The target was a probable chorismate pyruvate-lyase from Gammaproteobacteria.

Target sequence: MSEPPRTPHRWLDPRRSGLQGAPPRLREWLCHSGSLSHRLERCPGPFRVRLLRQGLVRPSREEARFLALRNGQWAWVRESLLEVGGNPWVFARSVIPVRSRQGPLRRLPRLGHQPLGELLFGDGGSRQSLEVCRLRPGDPLLQGMPDPPPQPVWCRRSGFRRHGCRLLVLEAFLPGFGGAVR

Starting minibinder, the first template: MSNNFFDGLWAVDEKGKEKLADIWEILLDKIEDIQDTISDVDSPEYKEAFDKIDKFIEKVKEKFNKQ

Structures and outcomes were computed rather than measured, with each mutation's effect inferred from how the predicted interface was rated.

Variant 1 carried I31Q and Y46R and was disfavored by the calculation. In the binder's first helix, I31 had rested against target L56, W74 and V98. Glutamine instead hydrogen-bonded to the backbone of target R99 and S100, and the binder docked differently. In the second helix, R46 lost the tyrosine's hydrogen bond to the backbone of target G72. A polar amide probably suited the hydrophobic patch poorly, though either mutation could have contributed.

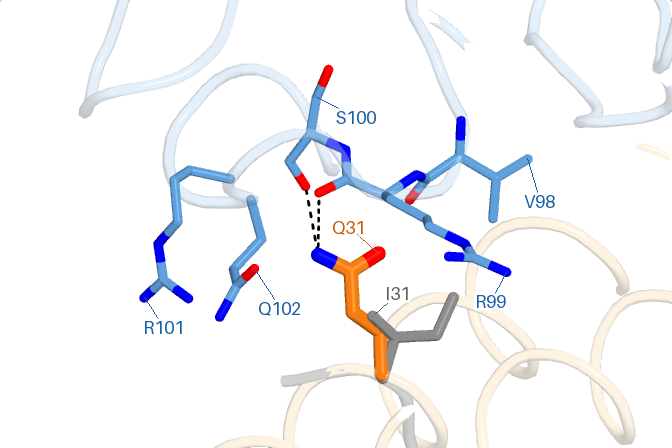
I31Q near target V98, R99 and S100, with the old binder overlaid on the new pose (old side chain gray, new orange, target residues blue). These views use one predicted model apiece and draw its polar contacts as dashes; the discussion ignores those that don't recur across predictions.

Variant 2, N4R with L28D, was predicted to bind more weakly than the template. The binder's short strand lost the backbone hydrogen bond from position 4 to target L56. In the first helix, L28 had lain against target W76, R101 and P109, whereas aspartate formed salt bridges with R101 and R106. The binder shifted, and its D29 and E32 lost their bridges to target R101, so the new charge pairs seemed to come at the expense of existing ones.

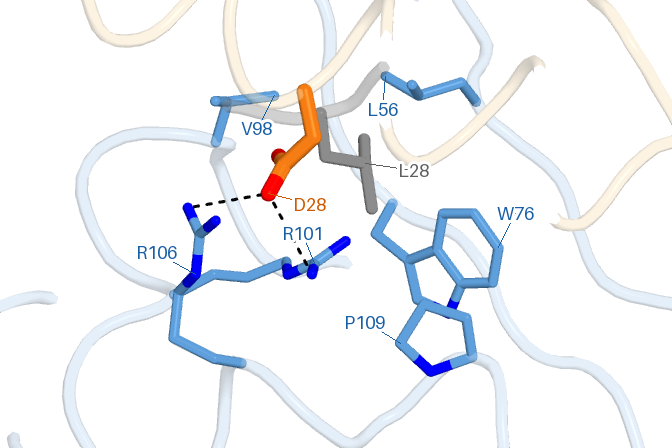
L28D among target W76, R101, R106 and P109.

Variant 3 combined F5L, E18Q and F50L, which were predicted to be tolerated, with no clear gain or loss. On the binder's strand, F5 had contacted target R53, Q54, V57 and V77, while leucine only grazed L56. In the helices, binder Q18 gained a hydrogen bond to target R110, and L50 preserved the contact with target W74. These effects may have offset one another. The template was retained.

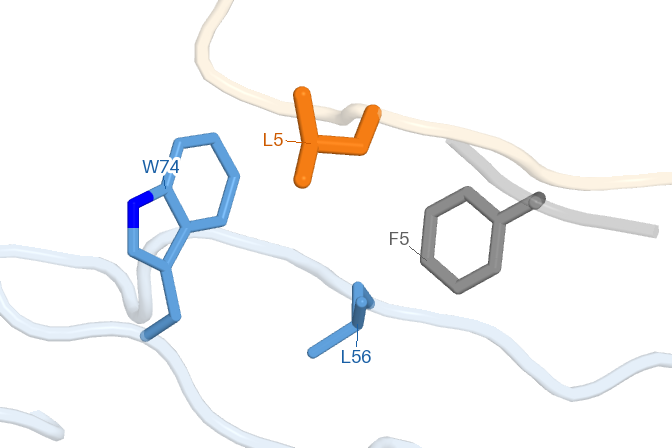
F5L near target L56 and W74, with the old binder overlaid on the new pose.

Variant 4, with W10M, W24Q and Q35D, was inferior by the score. Binder loop residue 10 had been marginal to the interface. In the first helix, Q24 stayed against target W76 and hydrogen-bonded to the L56 backbone, but left P109. Binder D35 formed a salt bridge with target R99, giving up the glutamine's contact with Q73 and its hydrogen bond to the W74 backbone. Binder Y46 also lost its bond to target G72. Those lost backbone bonds were a plausible cost.

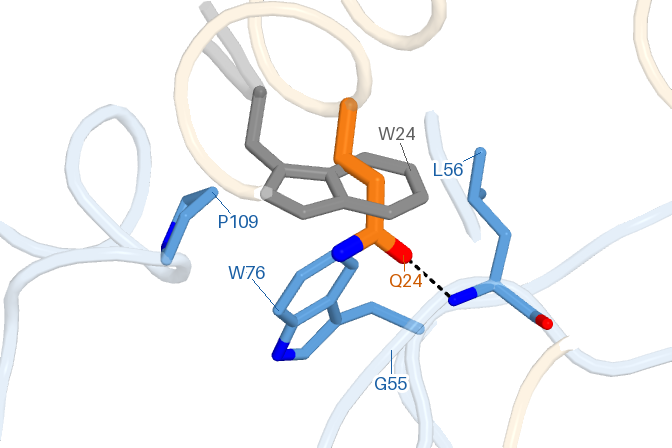
W24Q beside target L56, W76 and P109.

Variant 5 introduced N4L and F5W and was predicted to strengthen binding. On the binder's strand, L4 kept the backbone pairing with target L56 and added nonpolar contact with it. Binder W5 covered target R53, Q54, V57 and V77, as phenylalanine had, and also reached G55. Burying more surface along an intact strand pairing probably helped, although the two mutations were not separated. This became the template.

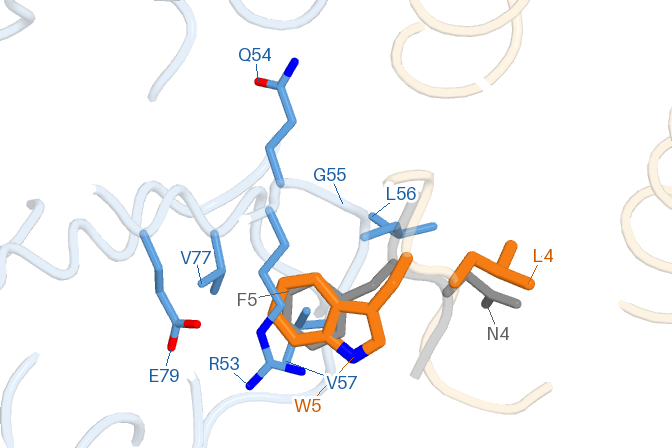
N4L and F5W along target R53 to V57, with V77 and E79.

Variant 6, L28Y with I31A, was strongly disfavored. Binder Y28 hydrogen-bonded to the backbone of target P97 and V98 but lacked the leucine's contact with P109, and the smaller A31 no longer reached target W74. Nearby, binder W24 lost its packing against target L56. Enlarging one side chain while shrinking its neighbor on the same helix face may have spoiled the fit.

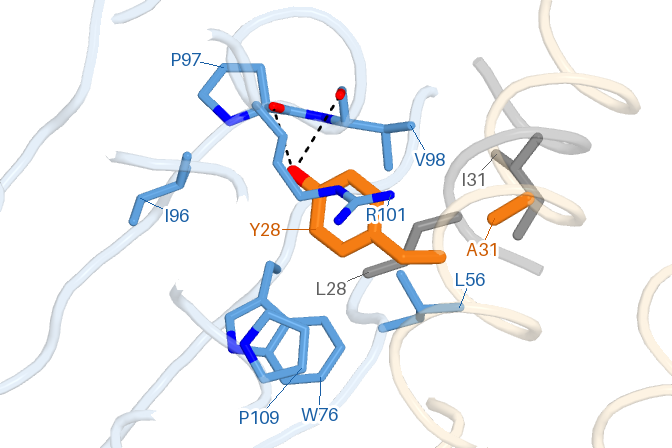
L28Y and I31A with target L56, W76, P97, V98 and P109.

Variant 7 contained W10F, I31N and D36M, a set predicted to be severely damaging. The binder could not be placed reliably, so only the old contacts offered clues. Binder W10 had no stable partner, I31 sat on the hydrophobic patch around target L56, and D36 formed a salt bridge with target R99. Putting another amide on that patch and removing a charge pair were both possible causes.

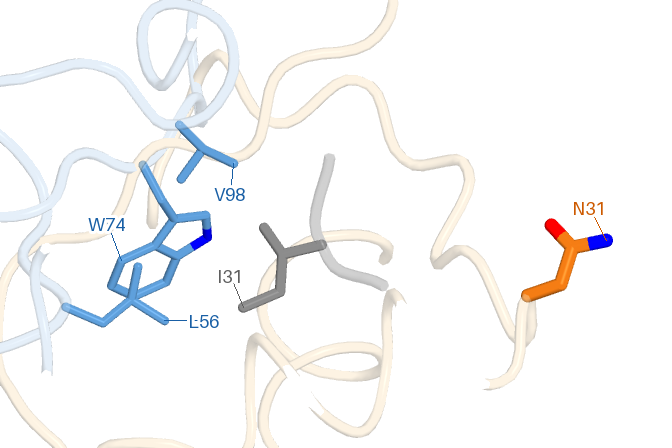
I31N, overlaid on the earlier design's pose, with target L56, W74 and V98.

Variant 8 paired E18H with L28Y and was far inferior to the template. No dependable binding geometry emerged. Binder E18 had only brushed target R110, whereas L28 was nestled among target W76, R101 and P109. The bulky tyrosine was therefore the likelier culprit, though it was not tested alone.

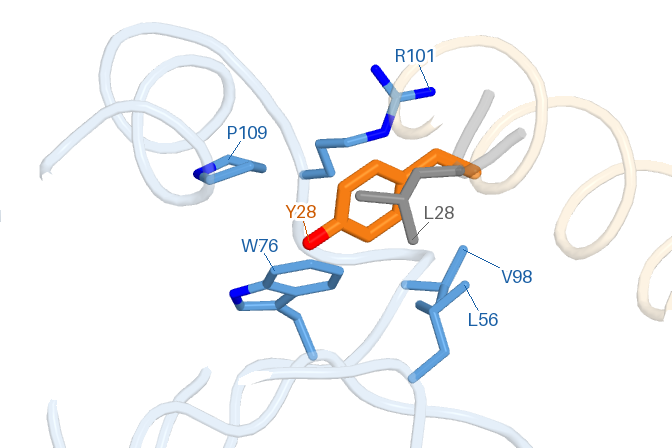
L28Y near target W76, R101 and P109.

Variant 9, D7Y with E32F, was predicted to bind much more weakly, and its placement was uncertain. Binder loop residue D7 had made no lasting contact. In the first helix, E32 had lain along target V98 and R99 and formed a salt bridge with R101. Phenylalanine could offer nonpolar surface but no negative charge, which probably mattered among these arginines.

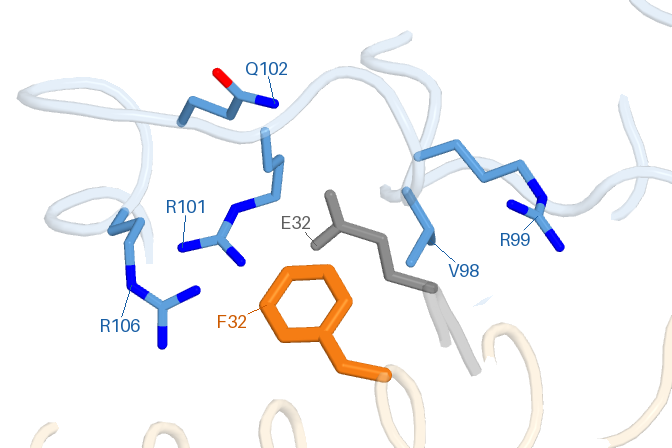
E32F beside target V98, R99, R101 and R106.

Variant 10 carried D7W and L28D, and the calculation heavily disfavored it. Its interface was too uncertain to read. Since binder D7 had no stable target partner, suspicion fell on position 28, where aspartate would put a charge against the nonpolar rings of target W76 and P109.

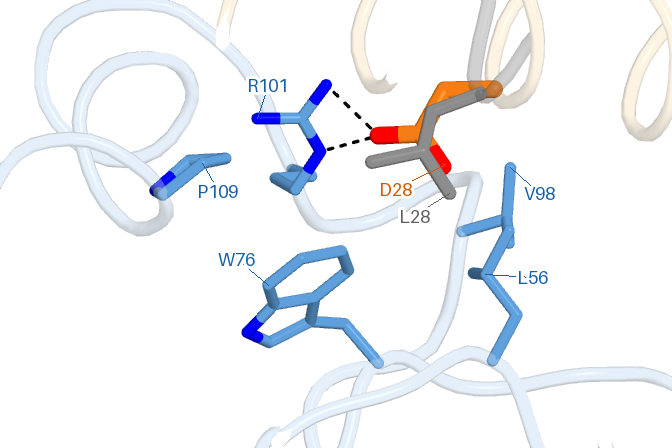
L28D with target L56, W76, V98, R101 and P109.

In variant 11, E32N and Q35L were predicted to weaken binding greatly. The binder found no convincing position on the target. Asparagine removed the charge that had paired with target R101, and the leucine side chain could not replace the glutamine's hydrogen bond to the target W74 backbone. Either loss might have loosened this end of the first helix.

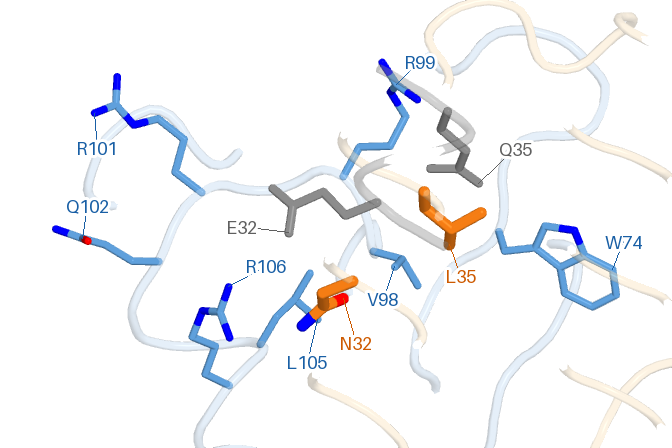
E32N and Q35L near target W74, V98, R99 and R101.

Variant 12, with M1W, E32I and D36W, was inferior by the score. At the binder's N-terminus, tryptophan only skimmed target W74, where methionine had made fuller contact. Binder I32 stayed against target V98 and R99, but the salt bridges from positions 32 and 36 to target R101 and R99 were gone, as was that from binder D22 to target R110. New contacts, such as binder L20 with target W76, apparently did not compensate.

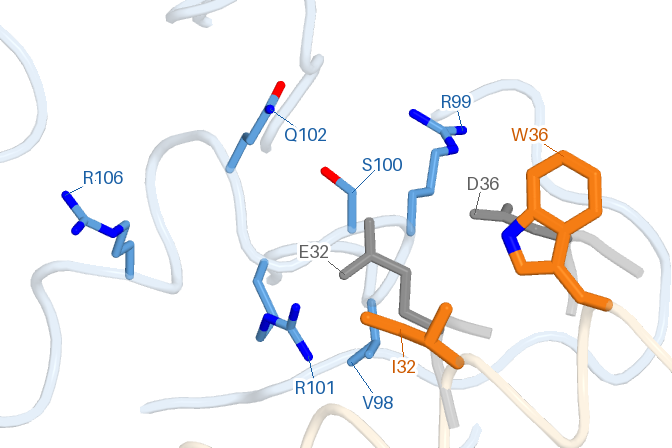
E32I and D36W beside target V98, R99, S100 and R101.

Variant 13 brought in S2N and G8A and was favored by the calculation. Both lay in binder loops. N2 made only glancing contact with target W74, as serine had, and position 8 had no stable partner before or after. Binder L4 even lost its packing against target L56, so the contacts did not explain the gain. Alanine may have restrained a flexible loop. Both mutations joined the template.

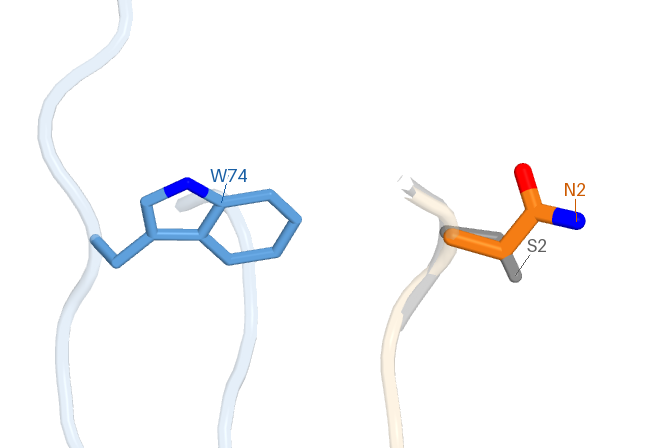
S2N near target W74.

Variant 14 combined N3I, A21M and L28K and was predicted to be highly damaging, with no trustworthy docking. In the template, N3 had touched target V57 and hydrogen-bonded to the R58 backbone, while the small A21 sat against target P109 and R110. Isoleucine lacked the polar group, methionine needed more room, and lysine brought positive charge toward target R101. Any of these could have contributed.

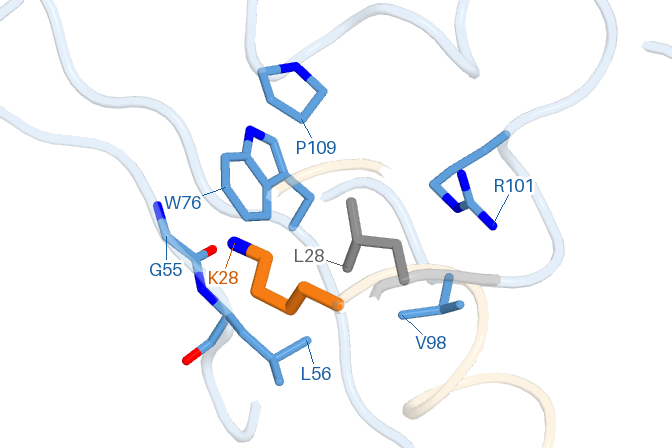
L28K, overlaid on the earlier design's pose, with target W76, R101 and P109.

Variant 15, with W5N, L28D and I31F, was far inferior by the score. The binder's position was unresolved. These mutations removed the large ring lying along target R53 to V57, introduced a charge beside target W76, and added bulk near target L56 and W74. Disturbing both strand and helix probably left too little of the nonpolar interface intact.

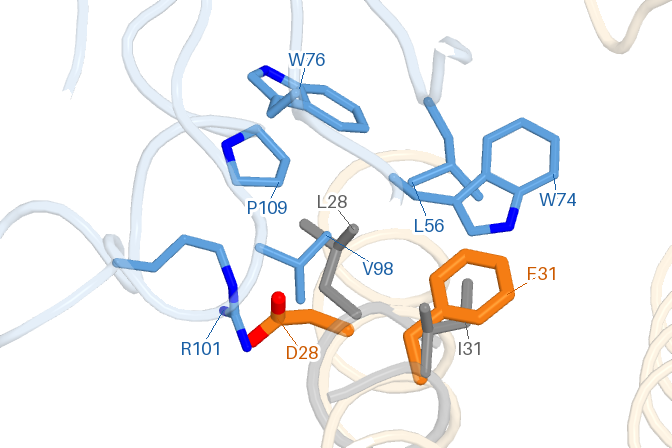
L28D and I31F, overlaid on the earlier design's pose, with target L56, W74, W76 and P109.

Variant 16 carried M1K, D29F and E32D and was predicted to bind far more weakly. Binder K1 left target W74 and lay near the like-charged R58. Binder F29 and D32 both lacked the earlier salt bridges to target R101, and the binder shifted, its F6 and A21 leaving target P109. Aspartate kept the charge at position 32, so reach may also have mattered, though the other mutations clouded that reading.

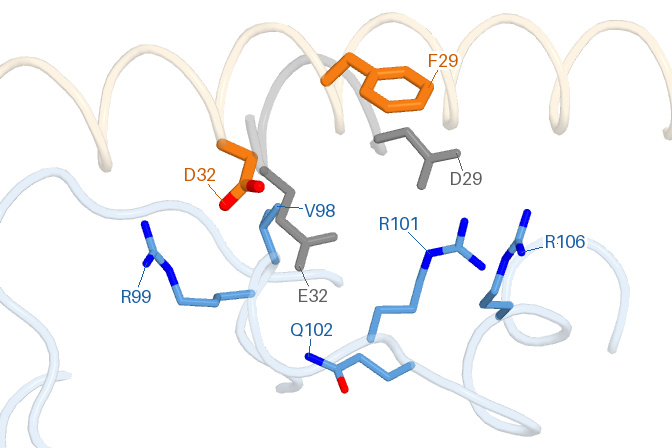
D29F and E32D near target V98, R99, R101 and R106.

Variant 17, Q35D with F50M, was disfavored. In the binder's second helix, M50 maintained the contact with target W74. Binder Q35 had hydrogen-bonded to target R70 and W74 and rested against Q73, but aspartate made only faint contact with R70, Q73 and R99. Its shorter side chain, unable to donate a hydrogen bond, seemed the likelier cause.

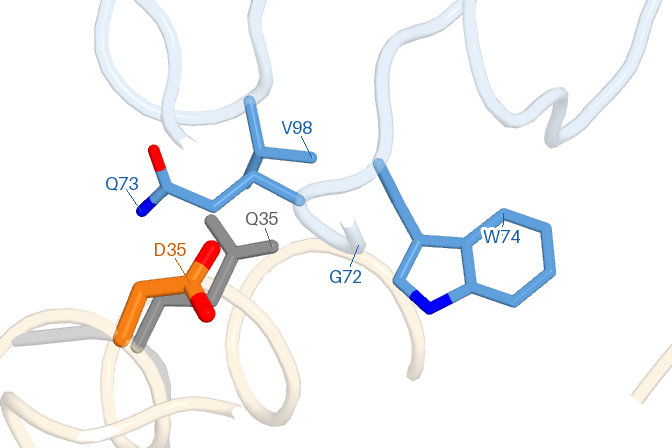
Q35D beside target G72, Q73, W74 and V98.

Variant 18 introduced L9D, W24E and K63Y and was predicted to bind more tightly. Binder positions 9, in a loop, and 63, in the second helix, had no stable target contact before or after. E24 remained against target W76 and P109 but left L56, which binder L27 now contacted. Binder W5 and F6 lost some packing. The large ring at position 24 was evidently dispensable here, but the contacts did not reveal the source of the gain. All three mutations were kept.

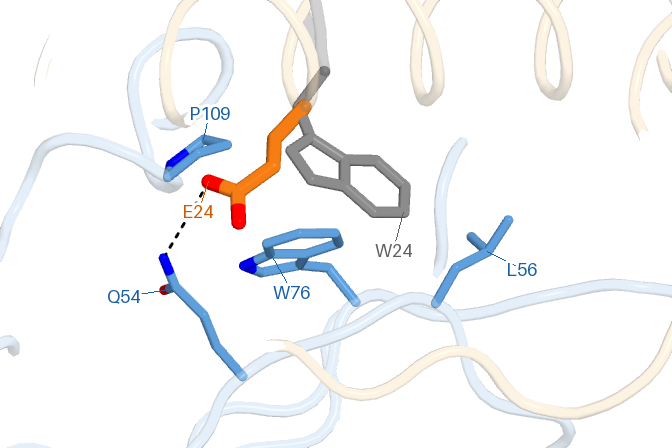
W24E with target Q54, L56, W76 and P109.

Variant 18 was the best design overall and far superior to the start by the score, with a confidently predicted interface. It carried S2N, N4L, F5W, G8A, L9D, W24E and K63Y.

Final sequence: MNNLWFDADWAVDEKGKEKLADIEEILLDKIEDIQDTISDVDSPEYKEAFDKIDKFIEKVKEYFNKQ

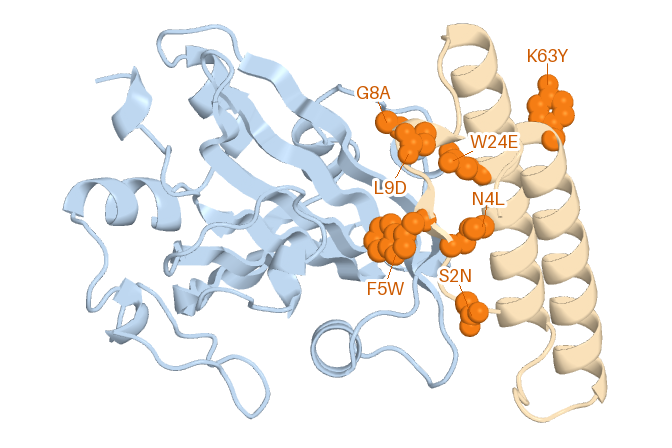
The final complex, with the target pale blue, the binder pale orange and side chains that differ from the start as orange spheres.

The predictions favored a binder that paired a short strand with the target and laid a helix alongside it. Binder positions 4 and 6 made backbone hydrogen bonds to target L56 and Q54, and leucine at 4 together with tryptophan at 5 was preferred. On the helix, the medium-sized aliphatic L28 and I31 covered target L56, W74, W76 and P109. Around them, binder D22, E25, D29 and E32 supplied negative charge for target R101, R106, R107 and R110, while the amide of Q35 reached the target W74 backbone. There was more latitude at binder position 24, which accepted glutamate, and at 50, where each hydrophobic residue tried still met target W74.

Although mutations always came in combination, the predictions consistently argued against charged or aromatic residues at binder position 28, against polar, much smaller or bulkier ones at 31, and against replacing the long acidic E32 or the hydrogen-bonding Q35.